# Nanobody mutations against a cupin domain-containing protein

Target sequence: MFCKSNSKKYKDLLPGIGMKAVVYGEKTLMTEFLLKCGSVLPPHEHIHEQTGYLVSGKILLTFEGETYEVNPGDSWNIPGGVIHSAEALEDSVAIEVFTPRREEYLE

Starting nanobody: QVQLQESGGGLVQPGGSLRLSCAASGDISGARFVGWYRQAPGHQRELVAVKPANDSTGYTESVKGRFTISRDNARKMVYLQMNSLKPEDTAVYYCNAGLLYRSGGRLRRDEYWGQGTQVTVSS

Predicted starting complex, target first:
Amino acid sequence: MFCKSNSKKYKDLLPGIGMKAVVYGEKTLMTEFLLKCGSVLPPHEHIHEQTGYLVSGKILLTFEGETYEVNPGDSWNIPGGVIHSAEALEDSVAIEVFTPRREEYLE
Amino acid sequence: QVQLQESGGGLVQPGGSLRLSCAASGDISGARFVGWYRQAPGHQRELVAVKPANDSTGYTESVKGRFTISRDNARKMVYLQMNSLKPEDTAVYYCNAGLLYRSGGRLRRDEYWGQGTQVTVSS
């Protein structure tokens, strides 16, 4: 599967937080998140392991008892079942890859 | 350290209303968010409502238009007004807050949870 950068629209998950399912295969899903400054992804968990990369902006990422100030170029891995939360300190763009695919994010 | 204590749960008929309260033991005016979660037997704890400091309030889809989160910083209170209650809303409800601290030049977000209050919607 191939996806041009502006070929899909963001889905609103929470105020100030948009998600786009960019590309996916049988086992993995790549998403792009837009986070407006001051938006919060409150504590949550899911079975899916996620690996992320900050494209632009700045976020606070909290998991496993630690809080990270994430700058562009930084990456993270959160195992499945681990509670995590995030806050955007600036307008931010993040890539997140999930395995297994998060089916609720696919139309 | 902040302690959160929920109250206002109980038994209510379908279509009824309840107002949940969450009392904080300390100042929460600087909280980055406050929120409500719920957990039914055999289910994972799920988000109900979140209210960030920027007042960008979010609700899970199943409660939109029925529930309203609010906060009163002067009284150190967080509220959840629940209207048009359904049997599916039966759960233990938890108050939650995230506070930001600077320690040793590093930012830390500590996340606090209450003990929960039972809401039962039944004929």
């Amino acid at each position: 599967m191939f996806c041009k950068s502006n070929s899909k629209k963001y889905k609103d998950l929470l105020p100030g937080i948009g998600m786009k399912a960019v590309v996916y295969g049988e086992k993995t899903l790549m998403t792009e998140f837009l986070l407006k400054c001051g938006s919060v992804l409150p504590p949550h968990e899911h079975i899916h392991e996620q690996t992320g990369y900050l494209v632009s902006g700045k976020i606070l990422l909290t998991f496993e008892g630690e809080t990270y100030e994430v700058n562009p170029g930084d990456s993270w891995n959160i195992p499945g079942g681990v509670i995590h939360s995030a806050e955007a300190l600036e307008d931010s763009v993040a890539i997140e890859v999930f395995t297994p695919r998060r089916e609720e994010y696919l139309e | 350290q902040v302690q959160l204590q929920e109250s206002g749960g109980g038994l209510v008929q379908p279509g009824g209303s309840l107002r949940l309260s969450c009392a904080a033991s300390g100042d929460i005016s600087g909280a980055r968010f406050v929120g409500w979660y719920r957990q039914a037997p055999g289910h994972q704890r799920e988000l109900v409502a979140v209210k960030p400091a920027n007042d960008s309030t979010g609700y899970t889809e199943s409660v939109k238009g029925r529930f309203t989160i609010s906060r009163d910083n002067a009284r150190k209170m967080v509220y959840l007004q629940m209207n048009s209650l359904k049997p599916e809303d039966t759960a233990v409800y938890y108050c939650n807050a995230g506070l930001l601290y600077r320690s040793g030049g590093r930012l830390r977000r500590d996340e606090y949870w209450g003990q929960g209050t039972q809401v039962t919607v039944s004929s």

The site on this cupin domain-containing protein spans strand residues such as V40, L60, T62, S85 and E87, and loop residues such as P15, P42 and P43. The nanobody meets it with all three CDRs and part of its framework. Numbering is sequential along each chain, not by an antibody scheme.

All structures and mutation effects here come from computer prediction, not from measurement. Each mutant is made from, and compared with, the baseline: the best design so far. Mutations are always in the nanobody.

## 1. P52L

P52, in CDR2, rests against the target's V40. The leucine mutant is a better predicted binder and becomes the baseline. L52 keeps the V40 contact, and its longer, more flexible side chain probably fits this nonpolar surface more closely.

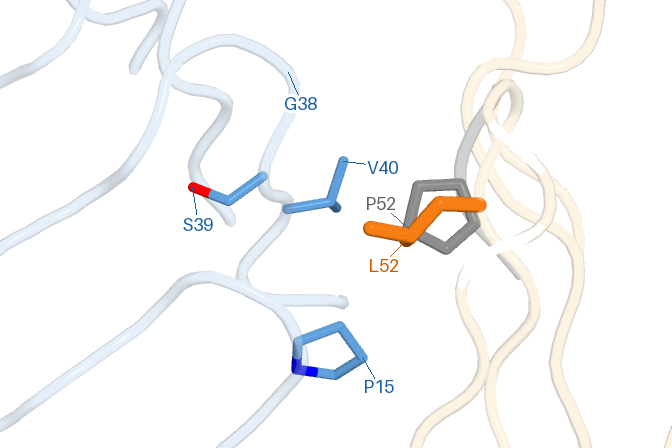
P52L near target P15, G38, S39 and V40, with the old side chain gray, the new one orange and target residues blue. In every panel, a dashed line is a polar contact in that particular model; some don't hold up in repeat predictions, and the text doesn't count them.

## 2. E111F

E111, in CDR3, lies against target P43 and hydrogen-bonds to target S85. Predicted binding is about the same with phenylalanine, so the baseline stays. The ring contacts target P43, T62 and S85, but the hydrogen bonds to S85 from nanobody positions 111 and 109 disappear. Added packing may simply offset the lost polar contacts.

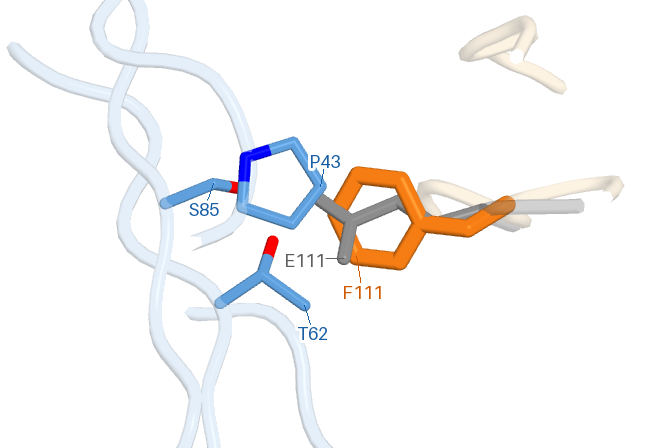
E111F with target P43, T62 and S85.

## 3. F33Y, L100R and E111F

F33, in CDR1, covers target V40, P42 and P43. In CDR3, L100 touches target L60, and E111 meets target P43 and S85. Together, the mutations give a better predicted binder, and all three are carried forward.

R100 retains L60, reaches target L89 and forms a salt bridge with target E87. Y33 keeps V40 and P42, while F111 adds T62. Elsewhere, nanobody Q44 gains a hydrogen bond to target E45, and nanobody R109 loses those to T67 and S85. The salt bridge is a plausible contributor, since E111F alone was neutral, but no single mutation can be credited.

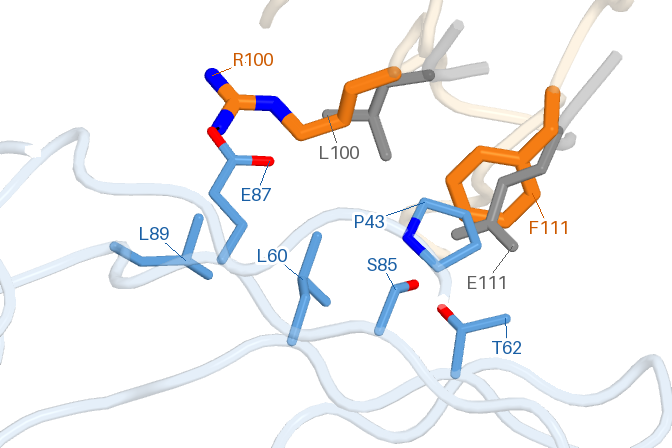
E111F and L100R with target P43, L60, T62, S85, E87 and L89.

## 4. Y33F, G58A and F111W

Y33 sits on target V40 and P42, G58 in CDR2 grazes target P15, and F111 contacts target P43, T62 and S85. This mutant is a far poorer predicted binder and is discarded.

F33 regains P43, A58 presses against P15, and W111 extends to target I83 and H84. However, nanobody L47 loses target P42, and nanobody Q44 loses target E45. Extra bulk may shift the framework away from the target, though the responsible mutation is unclear.

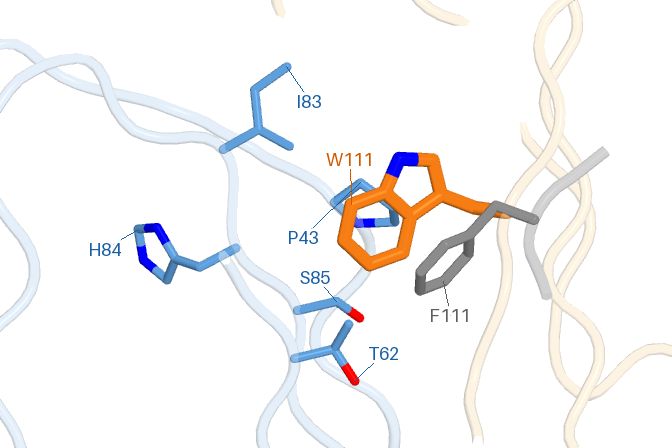
F111W with target P43, T62, I83, H84 and S85.

## 5. R109M

R109, in CDR3, forms a salt bridge with target E87. Methionine here makes a better predicted binder, which becomes the baseline.

M109 lies against target L60 and E87, and its backbone hydrogen-bonds to target T67. Its neighbor R108 regains a hydrogen bond to the backbone of target G65. Nanobody R32 and R100 already pair with E87, so another positive charge may be worth less than a flexible, nonpolar side chain beside L60.

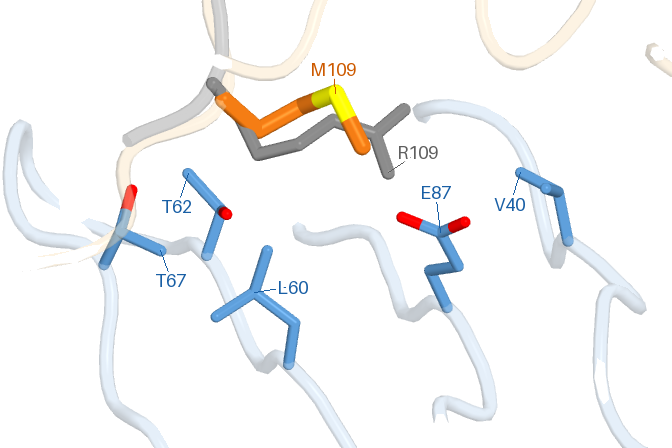
R109M with target V40, L60, T62, T67 and E87.

## 6. L107F

L107, in CDR3, touches target L60 and E69, and its backbone hydrogen-bonds to E69. The mutant is neither a better nor a poorer predicted binder, and leucine stays. F107 keeps these contacts and adds target L89, while nanobody M109 loses touch with target E87. Leucine apparently supplies enough nonpolar surface already.

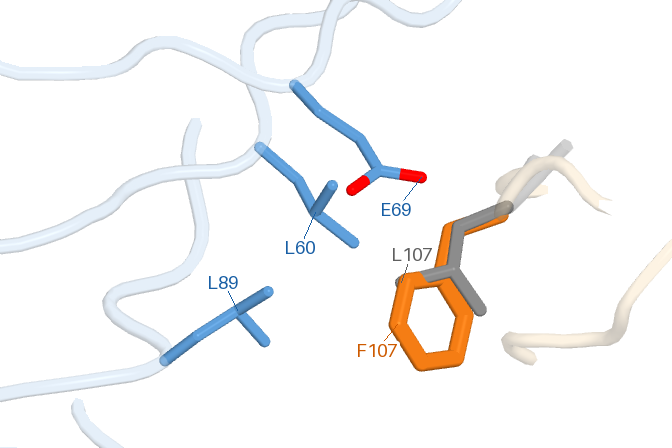
L107F with target L60, E69 and L89.

## 7. T57I

T57, in CDR2, only brushes target P15. Isoleucine leaves predicted binding essentially unchanged and is not kept. I57 is just as peripheral, so its added hydrophobicity probably has little to act on. Nanobody V50 and L52 lose their P15 contacts at no evident cost.

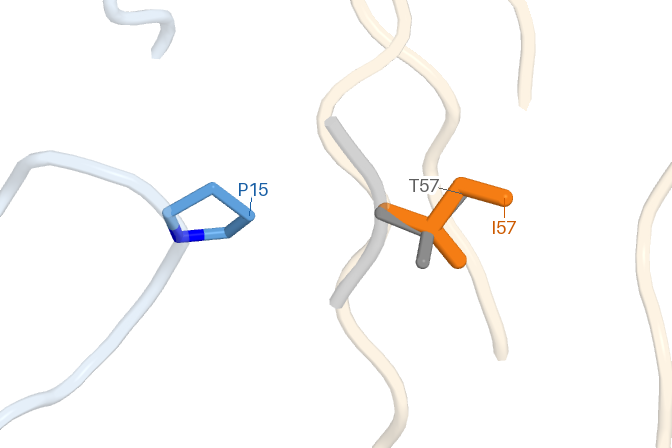
T57I with target P15.

## 8. L107W

This mutation puts a bulky indole where L107 meets target L60 and E69. The result is a comparable predicted binder, and the baseline holds. W107 retains both contacts and the backbone hydrogen bond to E69. That bond does not depend on a particular side chain, which may explain why leucine, phenylalanine and tryptophan all fare alike.

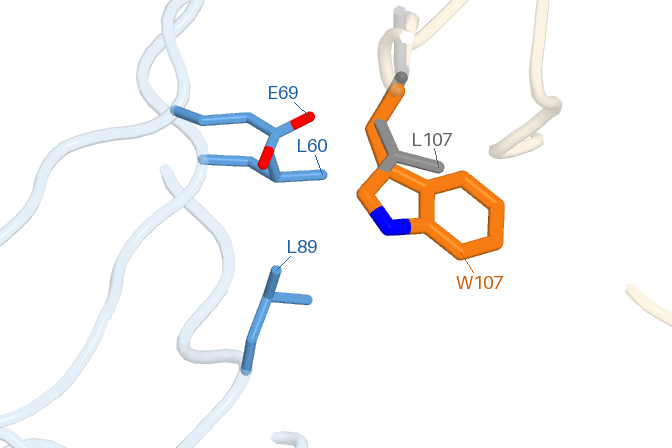
L107W with target L60, E69 and L89.

## 9. F111W

F111 rests on target P43, T62 and S85. With tryptophan as the only change, predicted binding is about level, so F111 remains. W111 adds target I83 and H84 and a hydrogen bond to S85, while nanobody V50 and L52 lose target P15. A wider footprint need not bring a gain. The result also suggests that W111 alone does not account for mutant 4, although that baseline differed.

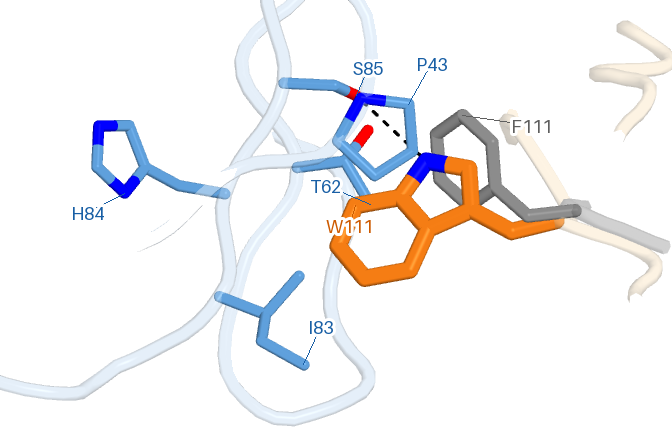
F111W with target P43, T62, I83, H84 and S85.

## 10. R106L

R106, in CDR3, hydrogen-bonds to the backbone of target T67. The leucine mutant is a similar predicted binder and is not adopted. L106 gives up that bond and only skims target E69, suggesting that the arginine's bond contributes little.

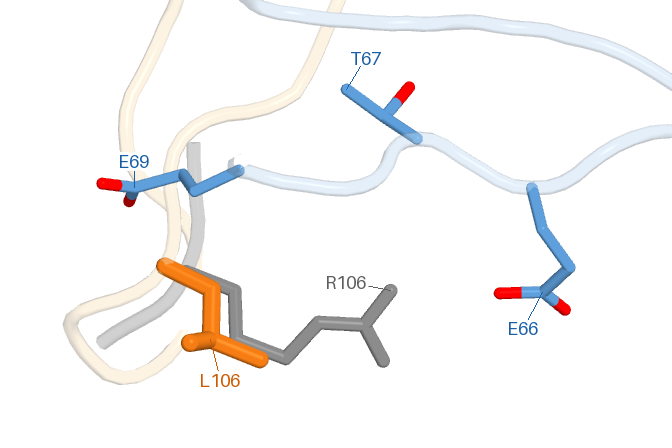
R106L with target E66, T67 and E69.

## 11. S56R

S56, in CDR2, makes glancing contact with target P15. Predicted binding hardly moves with arginine, and serine is retained. R56 grazes target P15 and G16 without finding an acidic partner, and nanobody L47 loses target L14. This position probably lies too near the rim to matter much.

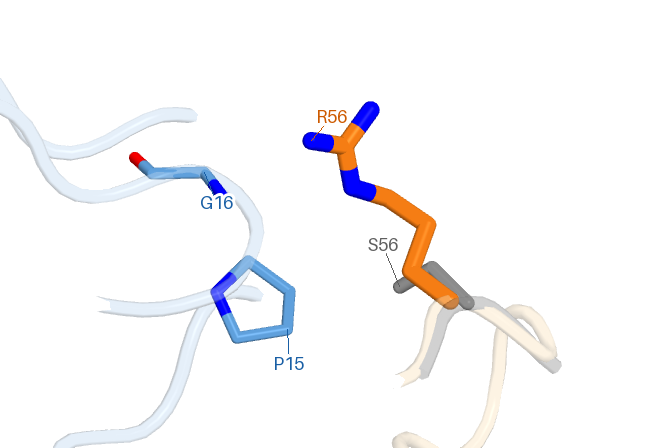
S56R with target P15 and G16.

## 12. L52A

In the current baseline, L52 touches both P15 and V40 of the target. Shortening it gives a poorer predicted binder, so leucine stays. A52 makes no lasting contact with the target. Taken with mutant 1, this suggests that the position needs a nonpolar side chain with more reach than alanine or proline.

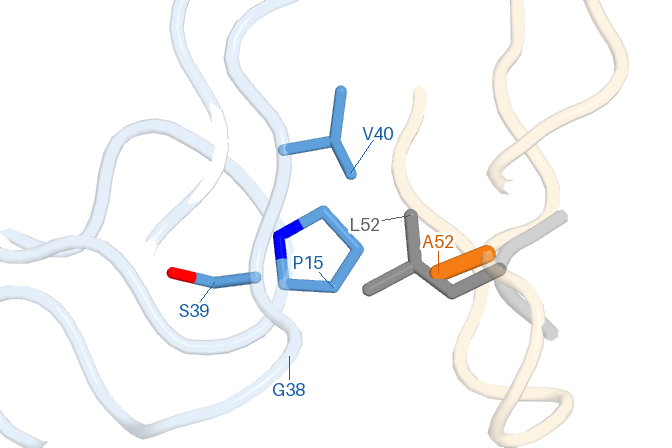
L52A with target P15, G38, S39 and V40.

## 13. T57L, N96Y and F111L

T57 brushes target P15, N96 at the base of CDR3 grazes target P43, and F111 spans target P43, T62 and S85. The combination is a much poorer predicted binder and is dropped.

L57 remains marginal, Y96 sits against target P42 and P43, and L111 keeps only P43. Nanobody V50 and L52 lose P15. Crowding by Y96 or reduced coverage by L111 could be responsible, but neither is tested alone.

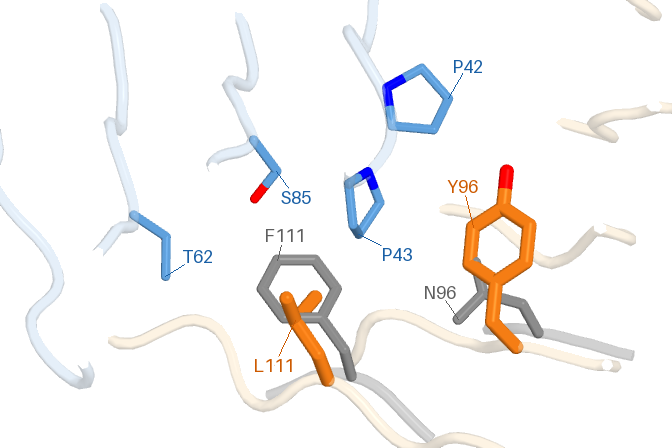
F111L and N96Y with target P42, P43, T62 and S85.

## 14. R108T

R108, in CDR3, hydrogen-bonds to the backbone of target G65 and forms a salt bridge with target E66. Threonine yields an equivalent predicted binder, leaving the baseline in place. T108 loses both interactions and only brushes target T67. Polar contacts like these may add little when water can readily replace them.

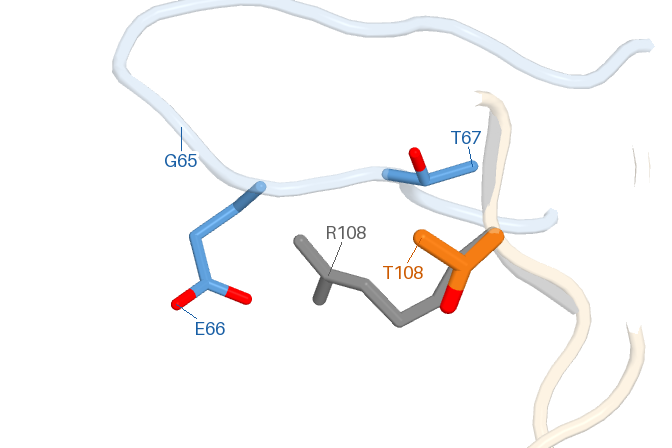
R108T with target G65, E66 and T67.

## 15. T57S

This mutation removes a methyl group from T57, which lies at the fringe of target P15. Predicted binding shows no clear change, and threonine stays. S57 has the same faint contact. As with isoleucine, the side chain seems too peripheral to make a difference.

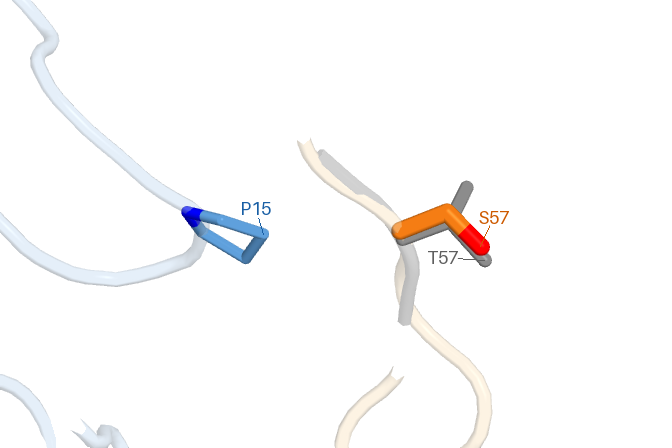
T57S with target P15.

## 16. G58A, R100L and F111W

G58 grazes target P15, R100 touches target L60 and pairs with target E87, and F111 covers target P43, T62 and S85. The mutant is a poorer predicted binder and is not kept.

A58 presses on P15, L100 keeps L60 but lacks the salt bridge, and W111 again reaches target I83 and H84. Nanobody L47 loses target L14 and P42. Because F111W alone was neutral on this baseline, suspicion falls on G58A, R100L or the combination. Mutant 4 shares both G58A and the lost L47–P42 contact, hinting that even a methyl group at 58 may disturb the fit.

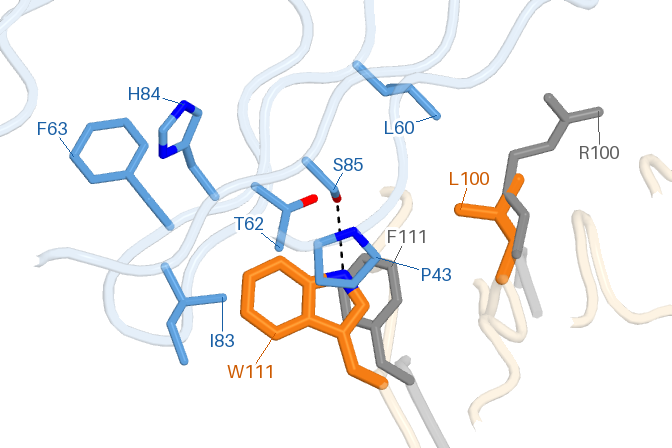
F111W and R100L with target P43, L60, T62, F63, I83, H84 and S85.

## Final design

The best design is mutant 5, carrying F33Y, P52L, L100R, R109M and E111F. It is a far better predicted binder than the starting nanobody, and its interface is modelled with confidence.

Final sequence: QVQLQESGGGLVQPGGSLRLSCAASGDISGARYVGWYRQAPGHQRELVAVKLANDSTGYTESVKGRFTISRDNARKMVYLQMNSLKPEDTAVYYCNAGLRYRSGGRLRMDFYWGQGTQVTVSS

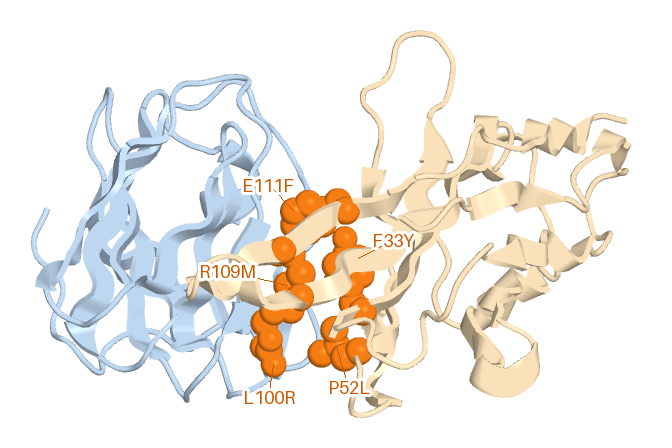
The final complex, with the target pale blue, the nanobody pale orange and side chains that differ from the start as orange spheres.

## What the target wants from a binder

The predictions favor nonpolar coverage of target P15, V40, P42 and P43. Nanobody L52 has the most direct support, and it is joined by Y33, V50 and the framework residues Y37, L47 and W113. Y37 also hydrogen-bonds to the P43 backbone. At 111, phenylalanine and tryptophan do equally well across target P43, T62 and S85.

Around target L60 and E87, the predictions favor a mix of charge and hydrophobic packing. Nanobody R32 and R100 pair with E87, though neither is tested alone, while methionine is preferred to arginine at 109. Nanobody positions 107 and 109 make backbone hydrogen bonds to target E69 and T67, and 107 accepts several large hydrophobic side chains.

The substitutions tried singly at 56, 57, 106 and 108 offer no predicted gain. The clearest thing to avoid is shrinking L52 to alanine. G58A, R100L, Y33F, N96Y and F111L also call for caution, although they appear only in combinations, so their individual effects remain uncertain.